Designing an antibody Fv against FrhD

This site on FrhD, the coenzyme F420 hydrogenase delta subunit of Methanocaldococcus jannaschii, mixes acidic side chains with nonpolar patches and exposed loop backbone. Carboxylates are costly to strip of water, so a binder has to offer them polar partners while also covering the greasy surface next door. All the structures here are computer models, and the outcomes are predictions drawn from them rather than measurements.

Target sequence: MNETMKAEIESQDDELFDLTPSYLKKEIMVLACGNILFADDGFSVHVIEKLNKILTDKEKQKIALVDAGAGAPQQVLTLIDENSKTKKIIVVDVIDWGIKPGEIKIIEKDELPNPKYHRLDSHDWPLAPLLREVAEKYNIEVKVVGCQAKYISEPDVYIGLSEEVEKAVDKAVEIILRELRGD

Starting Fv: VH: QVQLVQSGAEVKKPGASVKVSCKASGYTFTGYYMNWVRQAPGQGLEWMGDINPNSGGTNYDEKFQGRVTMTRDTSISTAYMELSRLRSDDTAVYYCARGTYRFWSGYMDVWGQGTTVTVSS VL: DIQMTQSPSFLSASVGDRVTITCRASQGISSYLAWYQQKPEKAPKRLIYAASSLQSGVPSRFSGSGSGTEFTLTISSLQPEDFATYYCQQYNSYPYTFGQGTKLEIK

In silico complex, binder last:
């Protein structure tokens, strides 16, 4: 068997049998939720843009940076199954917790809303209970890095973070880097 | 201004169906879950279910499973709740109520004015 | 399902009084609790979310506290416009459930 024929067979096998999204082939997912067009709702996009510049190519072999902005983050999570390599999910989002704008709250798996059982027909859970359900089912570690928004402009387009939330971007990046690097 | 405007009062006979509409304005309709809550005369509030207007996915209280259908039309920013096989104890005011943006959708920040549905023979 | 039990079901009080309404969940709900005010023939209005966060535009005499299974709504100095029915609601788990309500009347 010559080298060309072997390479073609391997390419066909990969294409036929592996429909797994590349982000599910990595152990750590950083999931950015939000829309850069709506003022502080762009917080998470700024965080992952900075992480993308800071992480080495070697680190990115283990860490998926996922911008779920236009696609629903629920769709990202529903693709996780027993064959996925995901061991940890860090969600980055703005929150409404009634704390000072720009303040960061870390939410652990057991602090997420606990979905009850069990609709027999189709349903679509909010992100937080879905995240908990998926994480518990597949024994995935979870942290939510949430920033209290000051201003979300939806439905009006406004590109740019409030001063308080902009300052929180660097804090969030630092927290996430410690988490990613074992600190 | 965020606003939810519901369809008018309905009088129905047992065994019939009712479909209540809820037209949203002042915000991006597909960005927030829509809840349906009812209140029988002199009684408390009862959550019936919700819909994600973006996907059309629904979650119903088991009590209404098989009788309730929640839908939406994103082109006119309108949610619908249909309740079938009506009984006299379905007489209530039916509210639509907007959930919060994206992450915590379970509490209701803006409510419609309510739609009275009377089921009597 | 998570059952929400309010106490008292009925309360008579005078303007200026401090009023406390409690809400107990049958299972832990963390801080995923909201309080609503409803006046006769009106839709409910949210007062508090996340157990203790005051909705914008709600007077500061309203406050909420608690986590886990036990929660309180406090009105520090009752005003004439506060006579209404108050409901707690959990949003930790589907189905979302309300307490049975507390009717607050003027003495």
């Amino acid at each position: 068997m010559n080298e060309t024929m072997k390479a073609e067979i391997e390419s066909q096998d990969d294409e036929l049998f592996d429909l797994t999204p590349s982000y599910l082939k990595k152990e750590i997912m950083v999931l950015a939720c939000g829309n850069i067009l709506f003022a502080d709702d762009g917080f998470s996009v700024h965080v992952i843009e900075k992480l993308n510049k800071i992480l080495t190519d070697k680190e990115k072999q283990k860490i998926a940076l996922v911008d779920a902005g236009a696609g629903a983050p629920q769709q990202v999570l529903t693709l996780i199954d027993e064959n996925s390599k995901t061991k940890k999910i860090i969600v980055v989002d703005v929150i409404d917790w009634g704390i000072k704008p720009g303040e960061i709250k870390i939410i652990e798996k057991d602090e997420l809303p606990n979905p009850k059982y069990h609709r027999l027909d189709s349903h679509d859970w909010p992100l937080a209970p879905l995240l908990r359900e998926v994480a518990e089912k597949y024994n995935i570690e979870v942290k939510v890095v949430g920033c209290q928004a000051k201003y979300i402009s939806e439905p009006d387009v406004y590109i740019g973070l409030s001063e308080e939330v902009e300052k929180a971007v660097d804090k969030a990046v630092e927290i996430i880097l410690r988490e990613l690097r074992g600190d | 201004q965020v606003q939810l405007v519901q369809s008018g009062a309905e009088v129905k006979k047992p065994g019939a169906s009712v479909k209540v509409s809820c037209k949203a304005s002042g915000y991006t309709f597909t960005g927030y879950y829509m809840n349906w809550v009812r209140q029988a005369p002199g009684q408390g509030l009862e959550w019936m279910g919700d819909i994600n207007p973006n996907s059309g996915g629904t979650n119903y209280d088991e009590k209404f499973q098989g009788r309730v259908t929640m839908t939406r039309d994103t082109s006119i920013s309108t949610a619908y709740m249909e309740l079938s096989r009506l009984r006299s104890d379905d007489t209530a005011v039916y509210y639509c109520a907007r959930g919060t943006y994206r992450f915590w959708s379970g509490y209701m920040d803006v409510w419609g004015q309510g739609t009275t549905v009377t089921v009597s023979s | 399902d998570i059952q929400m039990t309010q106490s008292p079901s009925f309360l008579s009080a005078s303007v200026g009084d401090r009023v406390t309404i409690t809400c107990r969940a049958s299972q832990g709900i963390s801080s995923y609790l909201a309080w609503y005010q409803q006046k006769p023939e009106k839709a409910p209005k949210r007062l508090i979310y996340a157990a203790s966060s005051l909705q914008s535009g709600v007077p500061s005499r309203f406050s909420g506290s608690g986590s886990g299974t036990e929660f309180t709504l406090t009105i520090s100095s009752l005003q004439p416009e506060d006579f209404a029915t108050y409901y707690c609601q959990q949003y930790n788990s589907y189905p979302y459930t309300f307490g049975q309500g507390t009717k607050l009347e003027i003495k």

Antibody residues carry HC or LC for the heavy or light chain, and residues without a prefix belong to the target. Numbering is sequential along each chain. At the outset, HC R102 forms salt bridges with D41 and D93, while HC F103 and HC W104 cover nonpolar surface. Each round builds on the parent, meaning the best design so far.

Round 1 combines HC N35H, HC D50R and HC T100Y, and is predicted to destabilize the complex severely. None of the original residues has a steady target contact, and the variant cannot be placed reliably, so there are no new contacts to interpret. Three larger side chains, one with reversed charge, may disturb the binding loops, but none can be singled out. The starting design remains the parent.

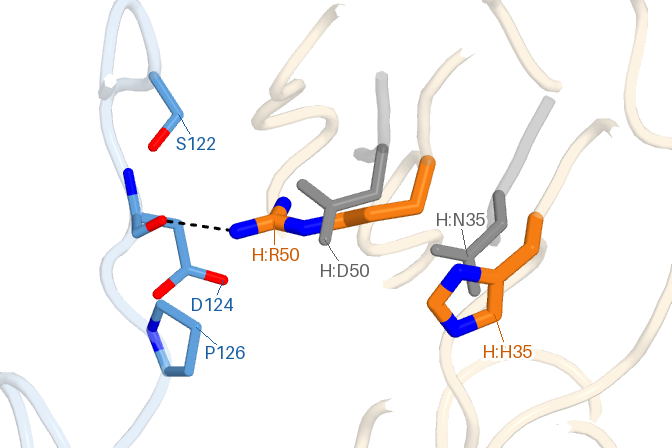
HC D50R and HC N35H near target S122, D124 and P126, with old side chains in gray, new ones in orange and target residues in blue. Each close-up shows one of several predicted models, with close polar atoms joined by dashes; some don't hold up in repeat predictions, and the text doesn't count them.

Round 2 makes HC T100F alone, and the modelled interaction gets stronger. The threonine in CDR-H3 has no lasting contact, whereas the phenylalanine rests against P126. Aromatic faces pair well with proline rings, which probably explains the gain. Elsewhere, LC D1 picks up a salt bridge to R119 and LC N92 loses a backbone hydrogen bond to N114. This variant becomes the parent.

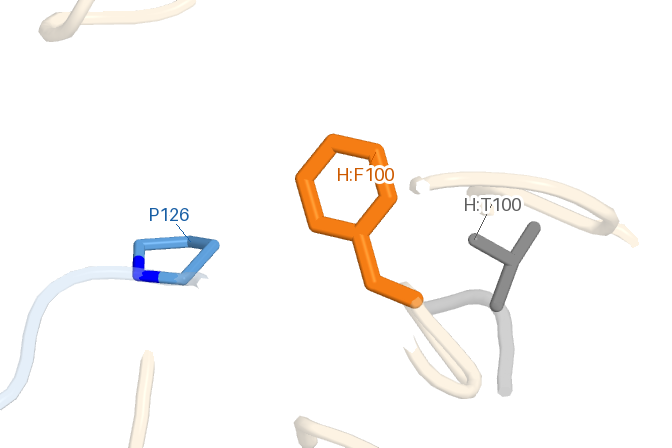
HC T100F beside target P126.

In round 3, HC Y32K and LC Y94I leave predicted stability about the same. HC Y32 only grazes E154 in the parent, and the lysine finds no steady partner despite its complementary charge. The isoleucine trades the tyrosine's contacts with H118, L120 and P126 for packing against K116 and R119. Neither substitution is kept.

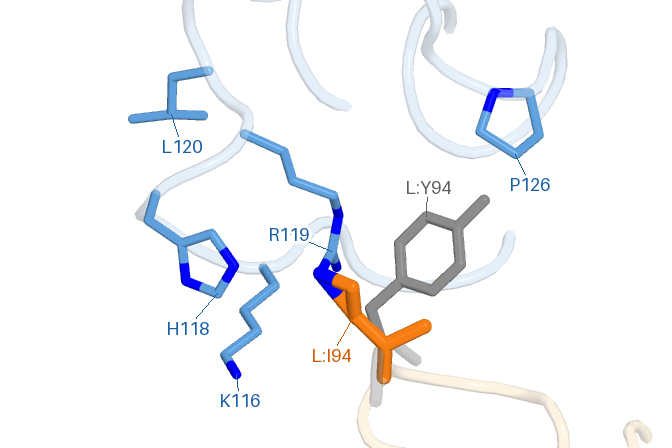
LC Y94I among target K116, H118, R119, L120 and P126.

Round 4 pairs HC F100Y with HC G106Y, and the modelled interaction is essentially unchanged. HC Y106 reaches P113, P126, A128 and P129, while HC Y100 leaves P126 and merely brushes D96. The binder shifts, and HC T28 loses its hold on E154. The new packing seems to be paid for elsewhere, and the parent stays.

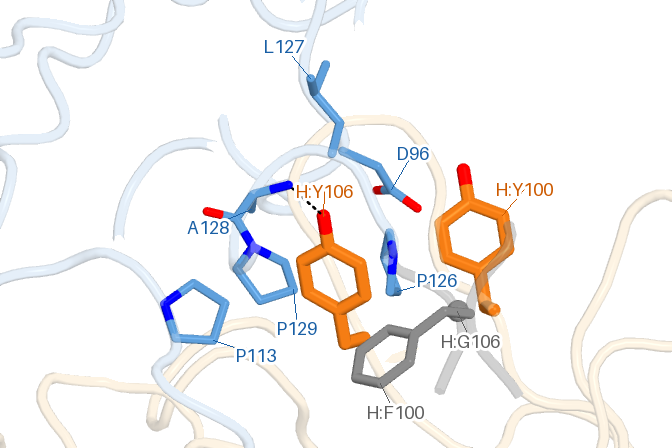
HC G106Y and HC F100Y near target D96, P113, P126 and A128, with the old binder overlaid on the new pose.

Round 5 pairs HC F100Y with HC F103L, which is predicted to stabilize the complex. HC Y100 lies against D96, and HC S105 takes up contact with P126. HC F103 had touched V91, L127 and A128; the leucine sits against D93 and L127 and makes a backbone-to-backbone hydrogen bond with A128. A smaller side chain may let the loop settle closer, although this round cannot divide the credit. Both substitutions go forward.

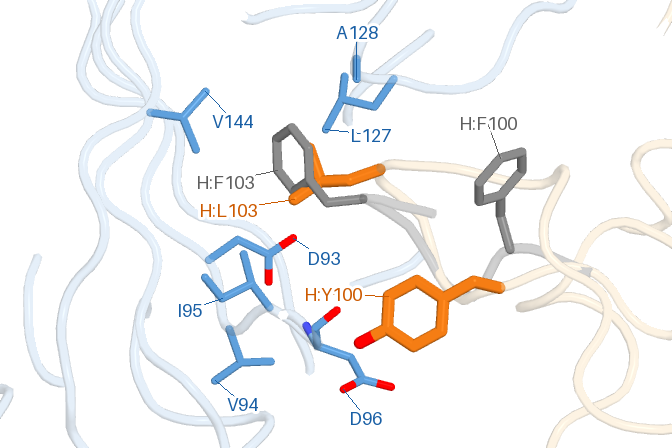
HC F103L and HC F100Y with target D93, D96, L127 and A128.

With HC L103F and HC W104Y in round 6, the modelled interaction gets weaker. The phenylalanine reaches more of the target, including V91, L131 and V144, but lacks the backbone bond to A128. The tyrosine hydrogen-bonds to the backbone of D96 and W97 while giving up the tryptophan's packing against I107, P113 and A128. The binder also moves, and HC Y33 and HC N52 lose hydrogen bonds to D124. Extra local contact apparently fails to cover these losses, and the pair is dropped.

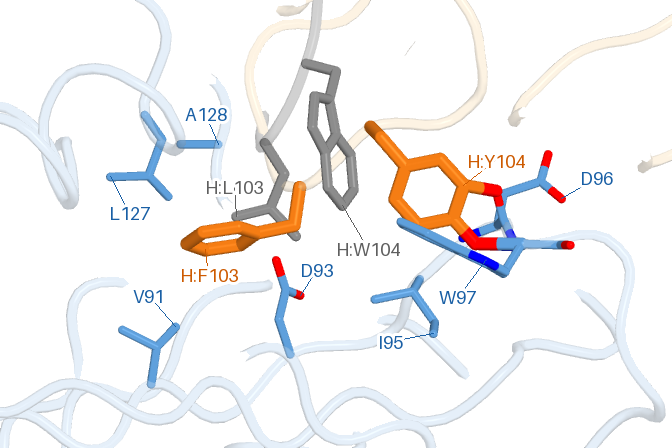
HC L103F and HC W104Y amid target V91, I95, D96, W97, L127 and A128.

Round 7 tries HC L103Y by itself, and it is predicted to destabilize the complex. The tyrosine reaches V91 and hydrogen-bonds to D93, but the backbone bond to A128 disappears again, as do CDR-H1 hydrogen bonds to E154. This single change suggests that a bulky ring here compromises the seating of the binder even when its hydroxyl finds a partner. Leucine stays.

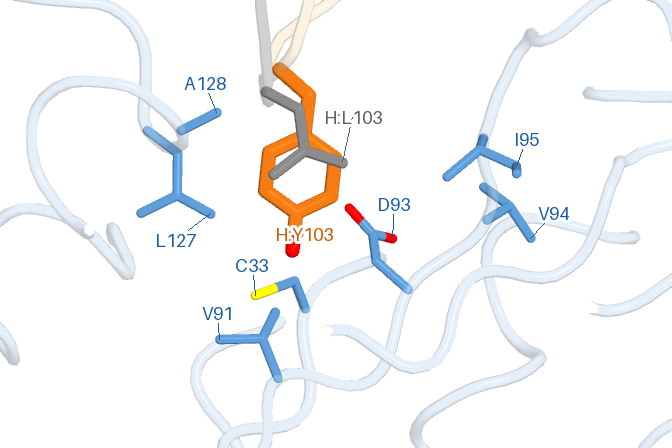
HC L103Y next to target V91, D93, L127 and A128.

Round 8 brings HC D50W, HC N59Y and HC L103F, and the modelled interaction gets much weaker. The tryptophan covers D124, W125 and P126, where the aspartate had no steady contact. The tyrosine exchanges a hydrogen bond to the D124 backbone for one to the Y117 backbone, and the phenylalanine touches I95 in place of D93, L127 and A128. The pose changes, costing hydrogen bonds to D124 and E154. The combined bulk probably displaces the binder, and nothing is retained.

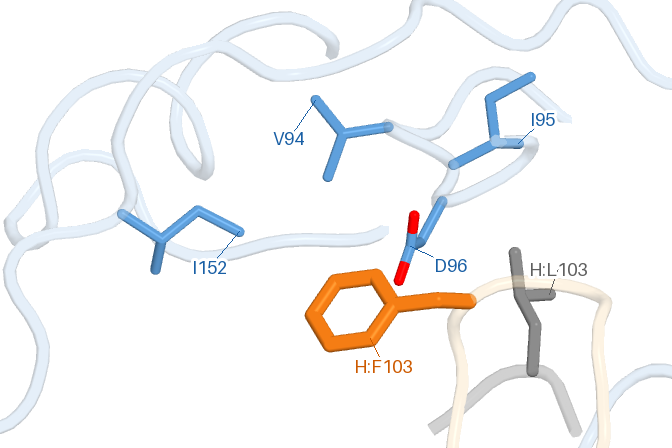
HC L103F near target V94, I95, D96 and I152, with the old binder overlaid on the new pose.

In round 9, HC N35H, HC N54R and LC Y91W make no appreciable difference to predicted stability. The histidine, like its predecessor, does not engage the target, and the arginine forfeits a hydrogen bond to the G71 backbone. LC W91 adds packing against W97, but HC Y33 and HC N52 lose bonds to D124. Gains and losses plausibly cancel, and the parent is unchanged.

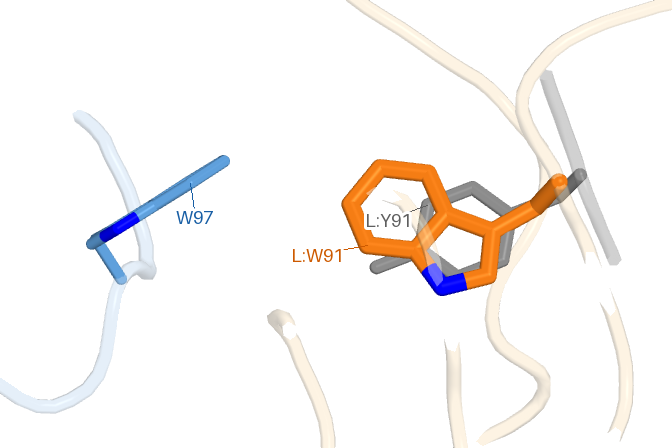
LC Y91W beside target W97.

Round 10 introduces HC T28I and HC G31Y, and the modelled interaction gets stronger. The isoleucine gives up the threonine's side-chain hydrogen bond to E154, but keeps the backbone one and adds packing against F38. Where glycine had no steady contact, the tyrosine covers F38, A70 and G71 and hydrogen-bonds to target N35. Together they appear to extend CDR-H1 over unused surface at little cost, though their separate shares are unknown. Both join the parent.

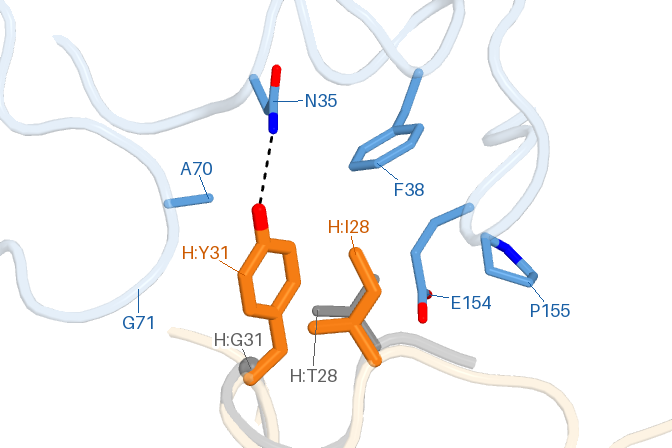
HC T28I and HC G31Y with target N35, F38, A70, G71 and E154.

Round 11 tests HC N54R, HC M108F and LC S93T, and predicted stability holds level. The arginine only skims the loop around G71, much as the asparagine did, and HC position 108 stays out of contact. The threonine preserves the serine's hydrogen bond to the N114 backbone and adds K116, while HC Y31 slips off A70 and G71. The set is not carried forward.

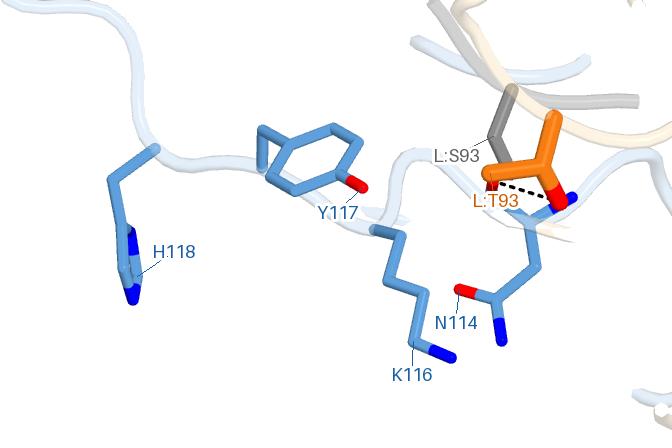
LC S93T near target N114, K116, Y117 and H118.

For round 12, HC Y33W, HC N54R and LC S93T leave the modelled interaction about as strong as before. The tryptophan lies across D124, W125 and P126 but lacks the tyrosine's hydrogen bonds. The arginine now bonds to the G71 backbone, and the threonine touches K116 and Y117. This looks like an even trade, so the parent stands.

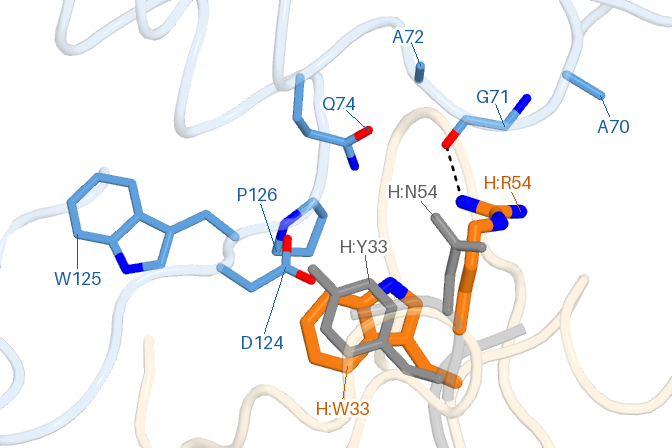
HC Y33W and HC N54R with target G71, D124, W125 and P126.

Round 13 isolates LC S93T, which is predicted to be neutral. Serine and threonine make the same hydrogen bond to the N114 backbone, and the extra methyl group seems to add nothing. Serine remains.

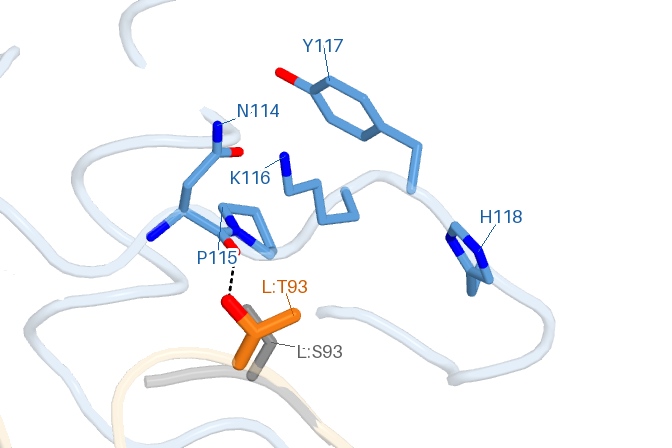
LC S93T alongside the target loop from N114 to H118.

Round 14 combines HC S55Y, LC G28V and LC S93H, and is predicted to destabilize the complex. The tyrosine swaps the serine's hydrogen bond to D124 for one to the G71 backbone, and the valine, like the glycine, has no steady contact. The histidine keeps the N114 bond, adds one to the K116 backbone and spreads along that loop. Losing a D124 partner is a plausible cost, but similar losses were tolerated in rounds 9 and 12, so the contacts do not settle the cause. All three are discarded.

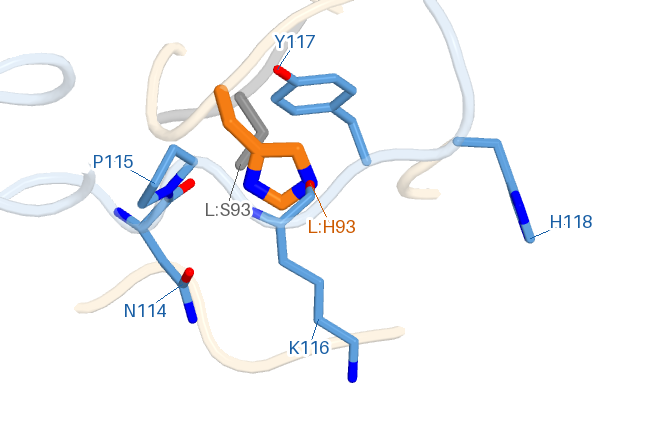
LC S93H against target N114, P115, K116 and Y117.

The best design overall is the one from round 10, which differs from the start by HC T28I, HC G31Y, HC T100Y and HC F103L. Its modelled interaction is far stronger than that of the starting Fv, and its interface is predicted with confidence.

Final Fv: VH: QVQLVQSGAEVKKPGASVKVSCKASGYIFTYYYMNWVRQAPGQGLEWMGDINPNSGGTNYDEKFQGRVTMTRDTSISTAYMELSRLRSDDTAVYYCARGYYRLWSGYMDVWGQGTTVTVSS VL: DIQMTQSPSFLSASVGDRVTITCRASQGISSYLAWYQQKPEKAPKRLIYAASSLQSGVPSRFSGSGSGTEFTLTISSLQPEDFATYYCQQYNSYPYTFGQGTKLEIK

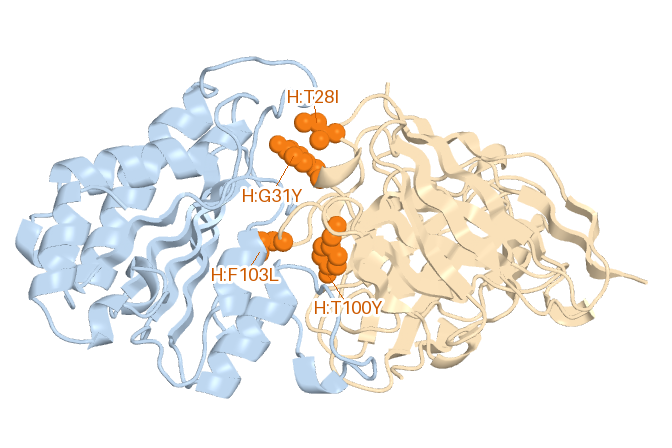
The whole final complex, with the target in pale blue, the binder in pale orange and side chains that differ from the start as orange spheres.

The predictions favor a binder that keeps the target's acids paired. That means a cation at HC 102 for D41 and D93, hydrogen-bond donors at HC 33, HC 52 and HC 55 for D124, and tyrosines at HC 32, HC 101 and LC 49 for E154, D41 and D96, respectively. Around these, they favor an aromatic ring at HC 100, leucine at HC 103 against L127 and A128, and the isoleucine and tyrosine pair at HC 28 and HC 31 over F38. HC W104, LC Y32 and LC Y94 supply further aromatic packing around W97, P113 and P126.

They argue against returning to an aromatic ring at HC 103 or adding several bulky residues at once around HC 50, and they show no benefit from threonine at LC 93 or from combinations with arginine at HC 54. Added contact tends to pay off when the binder keeps its pose and its existing polar partners.